Biochemist: Which surface of Soj, the bacterial sporulation initiation inhibitor, does this nanobody cover?

The target sequence is MGKIIAITNQKGGVGKTTTSVNLSACVAEAGRRTLIIDIDPQGNATSGLGAADFRHTVYEVLLGSIGAEQAVVDTGFDGLKLIPSGIALAGAEIELVGLDEREGLLKAALSKLRDSFDYIFVDCPPSLGLLTLNALTAADSVLVPIQCEYYALEGVGQLMNTVKLVRRKLNPNLAVEGIVLTMFDARTNLGAQVVSEVRKHFPKEAFEAVIPRNVRLSEAPSYGIPIHRYDARCNGTAAYRALAAELIGRNEGKAR

The starting nanobody, numbered sequentially rather than by an antibody scheme, is QVQLQESGGGLVQAGGSLRLSCAASGRTYSIVLMGWFRQAPGKEREFVAAVIWYNGKTYYADSVKGRFTISRDNAKNTVFLQMNSLKPEDTAVYYCAGAEGAPGLDEPEKYDYWGKGTQVTVSS

Computed backbone of the complex, before any changes:
């Protein structure tokens, strides 16, 4: 039964979608059957994977008008499949609020699909609304990209409080997968200080892999190609491959 | 490695059309980007068009937008360049190129594989 990992941060621009796309692609490259679900109305993970001309989106899945498997599309990248976002999702919170078990819609929709994948990633909107709550209610764990900036520790603290609230009210099994520091600039003292402080305060949660500020990571989405195929030799690719290996190692352990 | 073979070049009157084909063989799985470049006598090789292998997104030089269409057939590992409304300044050797990444899709030095080229001549 595949593991569902929600990728979330309430701040925009912190590398959330970049991490969703590139971590899922590198986990798939490592031989795991991988699904990414784009539940963000902006649809940046969908466009970052070059998806177009799809008939169904996560919106119909949440409404229950189709089975989740009917919305799965092939990305063309080995081992990676997608449930895309669409423009209709922008009004979804209004339409979904009246439904029974409105926070559990994604969980119910994914119940049988989990057997088809080793890892399922959910790219959440940068807000704590009904769409994000659906992802957190369905998820086994949350992975949190945090930009290397002065207020990073405060952001982690706020997110941990959100996890506690969701765990108490909606999903008692929700765990923290980890914290991924993003947009690291090795040329500055601030970046190194932030990495050191987050690791000091969250030694179990902080991933060793750190995602650099990298022009190739910024370029790739406009071409619809994850970083490992966009530019296999850039620092962004090395970082997301390292992150994928670390994630797999945390979840599968090394068997002897 | 990947090998590329162009076909479809020739002589055509201004305003006419030609369709170039480029067949890829070998380790075609490694290809991310296919492109067309051209080189007129005494000039540097210039970008014409490119297509992202995975999703079919296309890119064109300003000089050919609206007149040329790049397309692909993934089942046959083939890329096409449909050239309409041809002008004498389109006269060049046209090269098919393939790349294992996409940065600098309009830069010839970013492409890893090249065909031998096919001559296109547009008469007045």
């Amino acid at each position: 039964m595949g593991k569902i990992i929600a990728i979330t941060n309430q701040k925009g621009g912190v590398g959330k979608t970049t991490t969703s796309v590139n971590l899922s692609a590198c986990v798939a490259e490592a031989g795991r059957r991988t699904l990414i679900i784009d539940i963000d109305p902006q649809g940046n993970a969908t466009s970052g994977l070059g998806a177009a001309d799809f008939r169904h989106t996560v919106y119909e899945v949440l409404l229950g008008s189709i089975g989740a498997e009917q919305a799965v599309v092939d990305t063309g990248f080995d081992g990676l499949k997608l449930i895309p976002s669409g423009i209709a999702l922008a009004g979804a919170e209004i339409e979904l609020v009246g439904l029974d078990e409105r926070e559990g819609l994604l969980k119910a929709a994914l119940s049988k699909l989990r057997d088809s994948f080793d890892y399922i990633f959910v790219d959440c909107p940068p807000s704590l609304g009904l769409l994000t709550l659906n992802a957190l209610t369905a998820a086994d764990s949350v992975l949190v990209p945090i930009q290397c900036e002065y207020y990073a520790l405060e952001g982690v603290g706020q997110l941990m409080n959100t996890v506690k609230l969701v765990r108490r009210k909606l999903n008692p099994n929700l765990a923290v997968e980890g914290i991924v520091l993003t947009m690291f600039d090795a040329r500055t003292n601030l970046g190194a200080q932030v990495v050191s402080e987050v690791r000091k305060h969250f030694p179990k949660e902080a991933f060793e892999a750190v995602i650099p500020r990298n022009v190739r990571l910024s370029e790739a989405p406009s071409y619809g190609i994850p970083i490992h195929r966009y530019d296999a030799r850039c620092n962004g690719t090395a970082a997301y491959r390292a992150l994928a290996a670390e994630l797999i190692g945390r979840n599968e352990g090394k068997a002897r | 490695q990947v090998q590329l073979q162009e076909s479809g070049g020739g002589l055509v009157q201004a305003g006419g059309s030609l369709r170039l084909s480029c067949a890829a063989s070998g380790r075609t799985y490694s290809i991310v980007l296919m492109g067309w470049f051209r080189q007129a006598p005494g000039k540097e090789r210039e970008f014409v068009a490119a297509v992202i292998w995975y999703n079919g997104k296309t890119y064109y030089a300003d000089s050919v937008k609206g007149r040329f269409t790049i397309s692909r057939d993934n089942a046959k590992n083939t890329v096409f360049l449909q050239m309409n409304s041809l002008k004498p300044e389109d006269t060049a050797v046209y090269y098919c190129a393939g790349a294992e990444g996409a940065p600098g899709l309009d830069e010839p030095e970013k492409y890893d594989y090249w065909g031998k080229g096919t001559q296109v001549t547009v008469s007045s």

Structural biologist: It covers Soj's helical residues R216, S222, Y223, R229 and Y230, plus loop residues including G50, F77 and I225. All structures and binding outcomes here are computed, not measured. Each trial mutates the best nanobody so far, called the reference.

Biochemist: The nanobody's V32, in CDR1, rests against Soj's R229. Y54, in CDR2, touches Soj's F77 and hydrogen-bonds to R229. Is V32E with Y54S tighter, looser or the same?

Structural biologist: Looser, by prediction. E32 gains a salt bridge to R229 and touches Soj's I225, but S54 keeps only F77, and the nanobody's I52 leaves Soj's Y223. Partly burying a charge may cost more than the bridge repays.

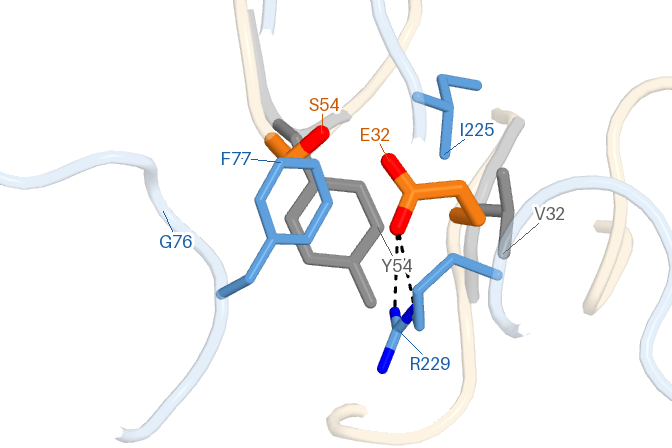
V32E and Y54S near Soj's F77, I225 and R229, with old side chains gray, new ones orange and target residues blue. Throughout, dashed lines are the polar contacts of just the one model drawn; the text goes by what most predictions agree on, which may be fewer bonds.

Biochemist: In CDR3, A102 packs against Soj's Y230 and pairs backbones with it, P103 meets R216 and Y230, and L105 meets Y223. Do A102I, P103G and L105Y make a stronger or weaker binder?

Structural biologist: A far weaker one in the model, with no reliable placement. Larger side chains may crowd the surface while glycine loosens the loop.

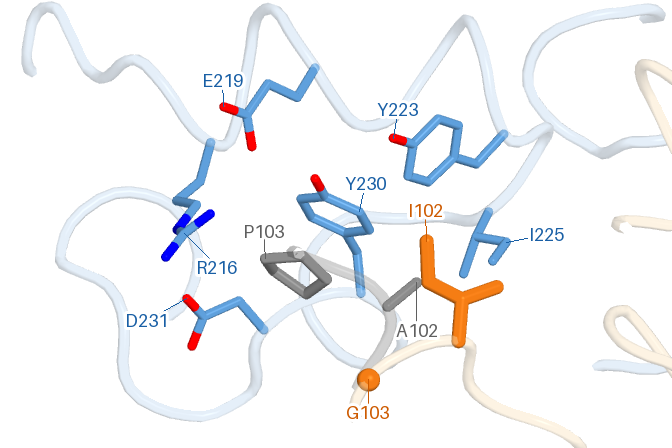
A102I and P103G beside Soj's R216, Y223 and Y230.

Biochemist: Any benefit from Y54H, A102Y and K110Y? Y54 contacts Soj's F77 and R229, A102 contacts Y230, and K110 lies near the similarly positive R216.

Structural biologist: None; they are a large predicted liability, and the binding position becomes uncertain. Any relief of charge repulsion seems outweighed.

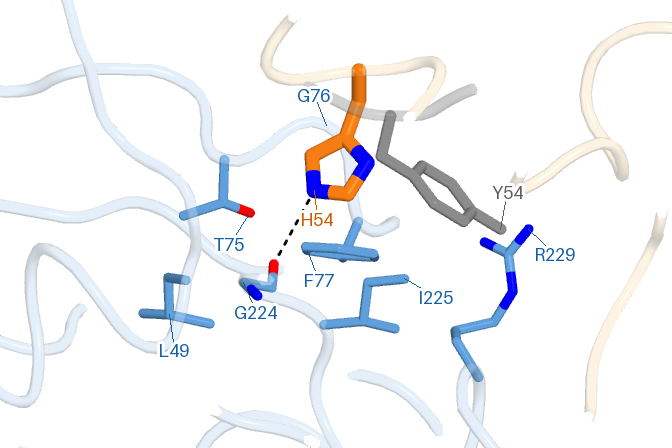
Y54H near Soj's F77 and R229.

Biochemist: In CDR2, N55 touches Soj's G50 and hydrogen-bonds to the backbone of Y223 and G224, while K57 bonds to that of S222. Which way does binding move with N55Q and K57Q, plus A102E at the Y230 contact?

Structural biologist: Sharply downward, as modelled, with no convincing complex. Hydrogen bonds to a backbone demand precise reach, which glutamine may lack here, though A102E could equally be responsible.

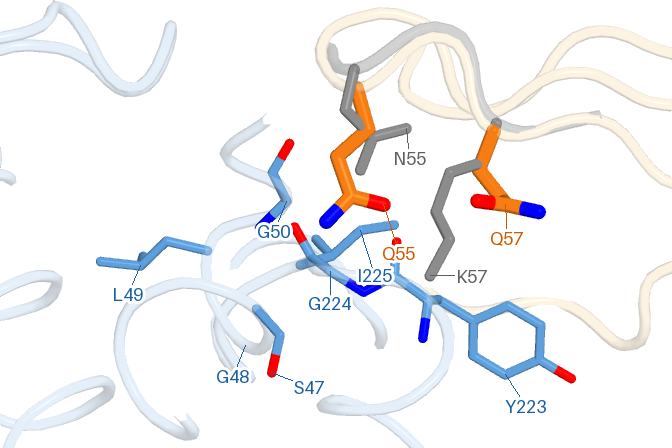
N55Q and K57Q, overlaid on the reference pose, near Soj's G50, Y223 and G224.

Biochemist: In CDR1, S30's backbone hydrogen-bonds to Soj's R229, and CDR3's P103 lies against R216 and Y230. Do S30T and P103L make binding less effective?

Structural biologist: Yes, the predicted loss is large. T30 only grazes R229, while L103 keeps both partners and the nanobody's K110 no longer sits near R216. The missing hydrogen bond or leucine's bulk might matter, but the contacts hardly explain such a drop.

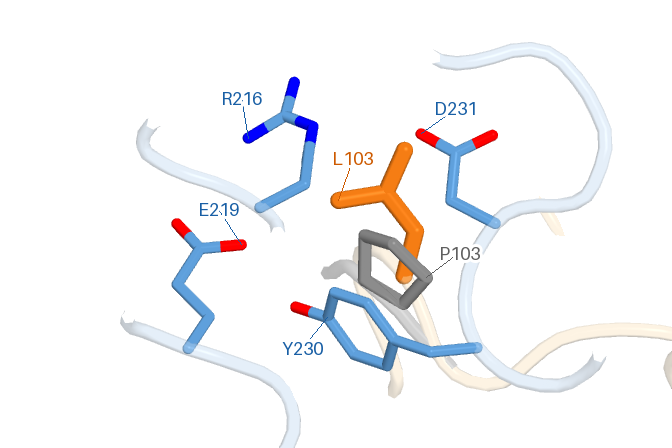
P103L beside Soj's R216, Y230 and D231.

Biochemist: At those same contacts, would ordering S30L with P103V give me a better binder?

Structural biologist: Yes, it is predicted to be better and becomes the reference. L30 keeps the backbone bond to R229, and V103 adds Soj's D231 to R216 and Y230. Compact, branched valine may fit this patch well, although neither mutation is tested alone.

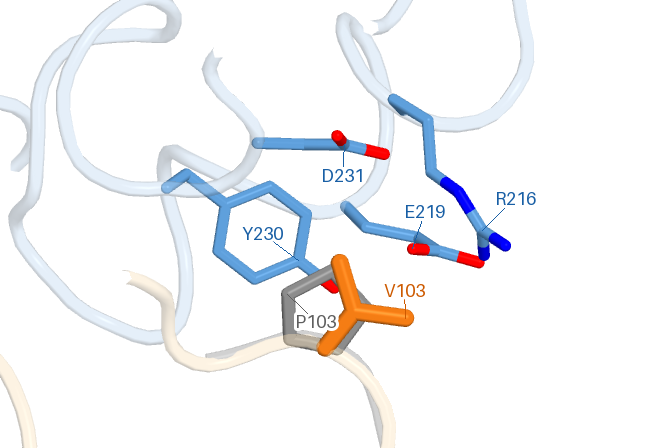
P103V beside Soj's R216, Y230 and D231.

Biochemist: V32 leans on Soj's R229, and G101 in CDR3 just brushes R229 and Y230. What is the verdict on V32P with G101N?

Structural biologist: Much looser, by prediction, with no settled orientation. Proline restricts the backbone, and glycine permits shapes other residues resist, so either loop may be distorted.

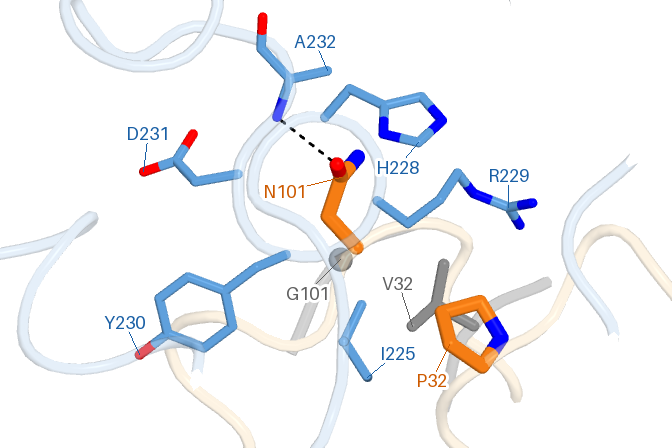
V32P and G101N near Soj's R229 and Y230.

Biochemist: Y54 now touches Soj's G76, F77 and R229, N55 meets G50 and Y223's backbone, and V103 meets R216, Y230 and D231. Are Y54N, N55S and V103A together stronger or weaker?

Structural biologist: Weaker in the model. N54 keeps F77 and bonds to Soj's backbone at L49 and T75. A103 keeps its partners and adds a backbone bond to Y230, and V32 reaches I225. However, S55 loses the Y223 bond, and nanobody positions 29 and 54 lose theirs to R229. The new bonds apparently fail to compensate.

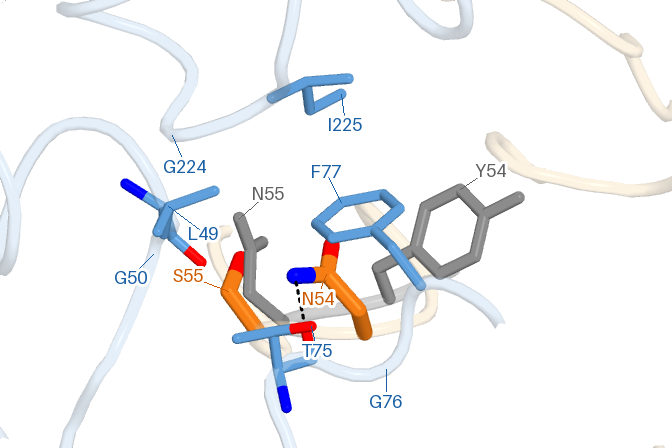
Y54N and N55S near Soj's L49, G50, T75 and F77.

Biochemist: Any benefit from V32A, at Soj's R229, with N55Q, at G50 and Y223?

Structural biologist: None. Predicted binding falls steeply, and the nanobody cannot be placed reliably. Alanine may offer too little packing, or glutamine may overshoot asparagine's hydrogen bond.

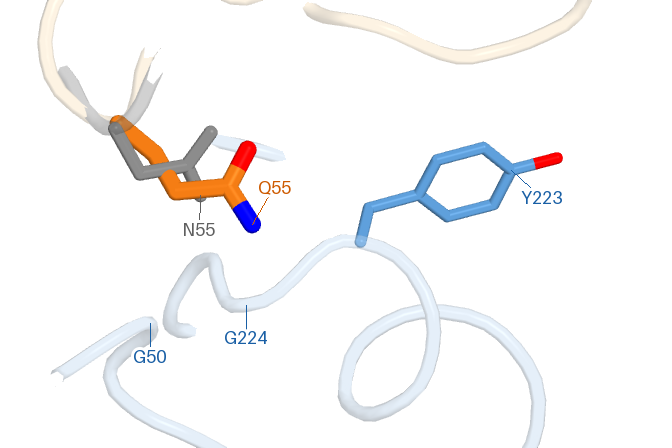
N55Q, overlaid on the reference pose, near Soj's G50, Y223 and G224.

Biochemist: Y59 in CDR2 lies against Soj's Y223, and G101 skims R229 and Y230. Where does binding go with Y59M and G101I?

Structural biologist: Far downward, as computed, leaving no trustworthy contacts. Losing an aromatic partner for Y223 or crowding the glycine site could explain it.

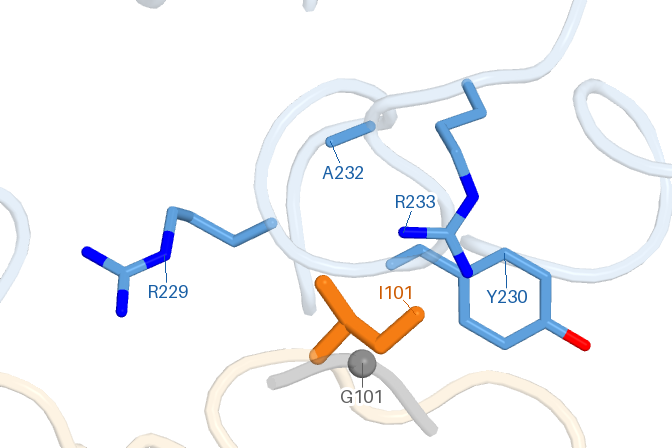
G101I near Soj's R229 and Y230.

Biochemist: I31 in CDR1 scarcely reaches Soj's R229, while A102 and V103 sit against Y230, with V103 also meeting R216 and D231. Do I31W, A102Y and V103F make the binder less effective?

Structural biologist: Yes, far less by prediction, with no dependable arrangement. Three new aromatic side chains probably need more room than is available.

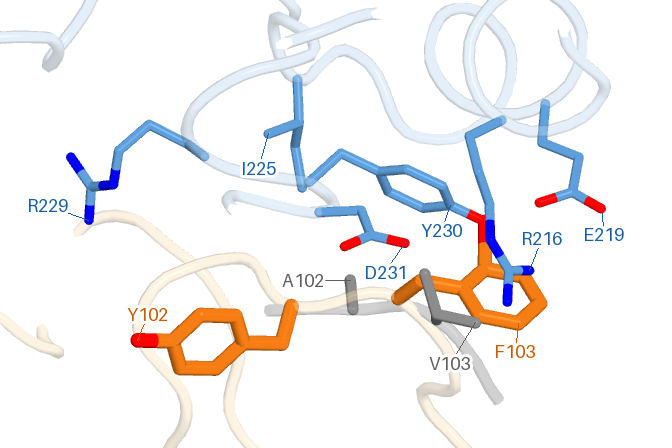
A102Y and V103F near Soj's R216, Y230 and D231.

Biochemist: In CDR1, Y29's backbone bonds to Soj's R229, while L33 and M34 make no consistent target contact. Would ordering Y29R, L33V and M34I get me a better binder?

Structural biologist: Yes, a better one is predicted, and all three enter the reference. R29 keeps the backbone bond, and V33 and I34 still lack steady contacts, so the interface does not explain the gain. They might influence the loop's shape.

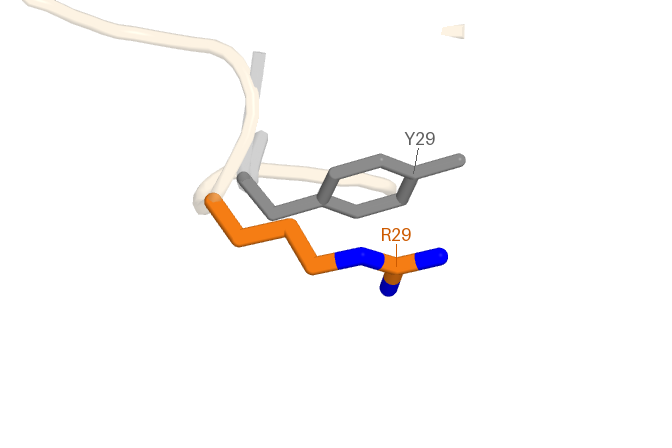
Y29R, with no Soj residue close enough to be drawn.

Biochemist: Y54 still touches Soj's G76 and F77 and bonds to R229. Is Y54S alone tighter, looser or the same?

Structural biologist: Tighter in the model, so it joins the reference. S54 touches only F77, and L30 loses its backbone bond to R229. Those losses do not explain a gain, though a small residue may let the loop settle more easily. This casts suspicion on V32E in the first trial, although the background differs.

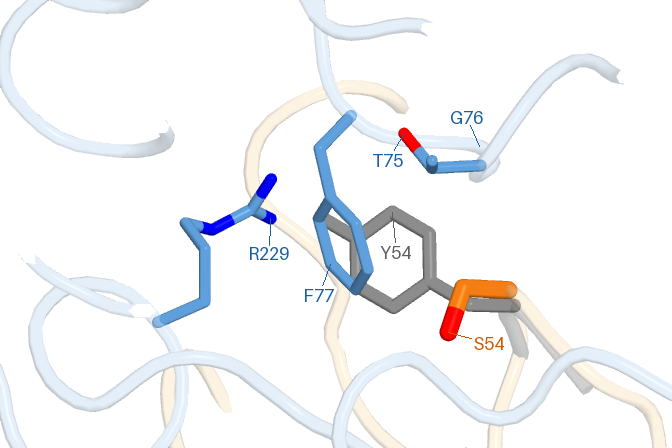
Y54S near Soj's G76, F77 and R229.

Biochemist: I52 in CDR2 rests on Soj's I225, and A102 on Y230. Is I52Y with A102W stronger or weaker than the reference?

Structural biologist: Much weaker, as predicted, and no clear binding mode emerges. Either ring may push apart surfaces that fit closely around the smaller aliphatic residues.

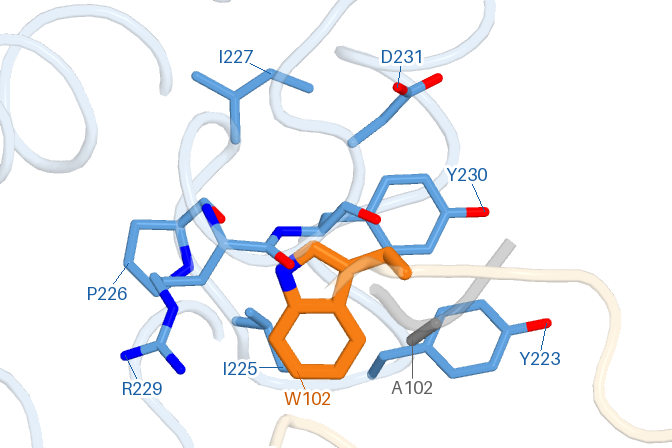
A102W, overlaid on the reference pose, near Soj's Y223, I225 and Y230.

Biochemist: Any benefit from pairing A102W, at Soj's Y230, with Y59T, at Y223?

Structural biologist: None; it is another large predicted loss with uncertain placement. Tryptophan may disrupt the backbone pairing, and threonine offers Y223 less surface.

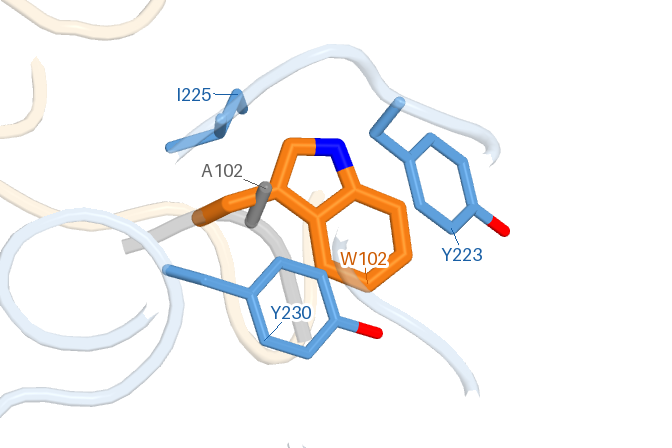
A102W beside Soj's Y223, I225 and Y230.

Biochemist: I31 makes only glancing contact with Soj's R229. Which way does I31F move binding?

Structural biologist: Nowhere; predicted binding stays about flat, and the reference stands. The backbones of F31 and L30 both gain bonds to R229, so extra hydrogen bonds need not bring a benefit.

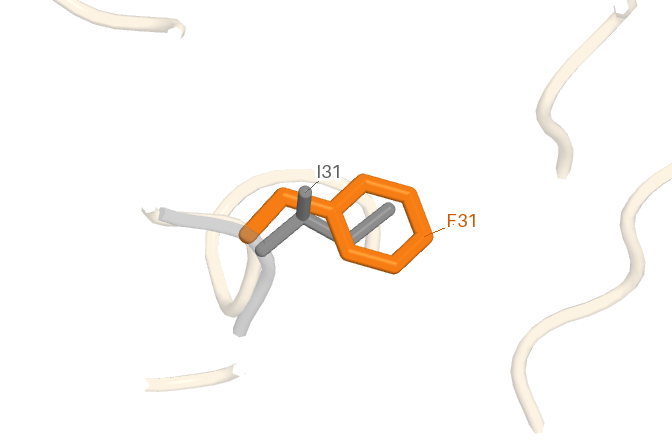
I31F, with no Soj residue close enough to be drawn.

Biochemist: Which design is best overall?

Structural biologist: The one carrying Y29R, S30L, L33V, M34I, Y54S and P103V. It is predicted to bind far better than the start, with a confidently modelled interface.

Its sequence is QVQLQESGGGLVQAGGSLRLSCAASGRTRLIVVIGWFRQAPGKEREFVAAVIWSNGKTYYADSVKGRFTISRDNAKNTVFLQMNSLKPEDTAVYYCAGAEGAVGLDEPEKYDYWGKGTQVTVSS

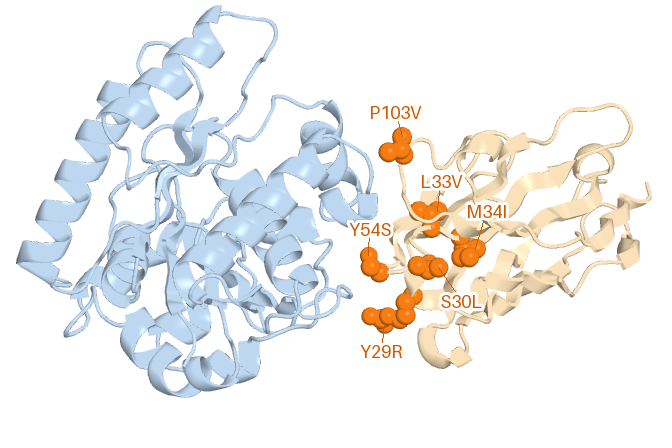
The final complex, with Soj pale blue, the nanobody pale orange and the mutated side chains as orange spheres.

Biochemist: What does Soj want from a binder?

Structural biologist: The predictions favor compact CDR3 residues: alanine at 102, pairing backbones with Soj's Y230, and valine at 103, against R216, Y230 and D231. They retain hydrophobic cover from the binder's Y59 and L105 over Y223, I52 over I225, and V32 over R229. The binder's polar N55 and K57 reach Soj's backbone, a small serine at 54 suits F77, and position 29 holds R229 through its backbone.

They disfavor enlarging binder positions 101 or 102, going beyond valine's size at 103, and replacing V32, N55 or Y59. Those mutations always come with others, so each warning is an inference. Overall, the predictions seem to reward close fit more than added bulk or extra bonds.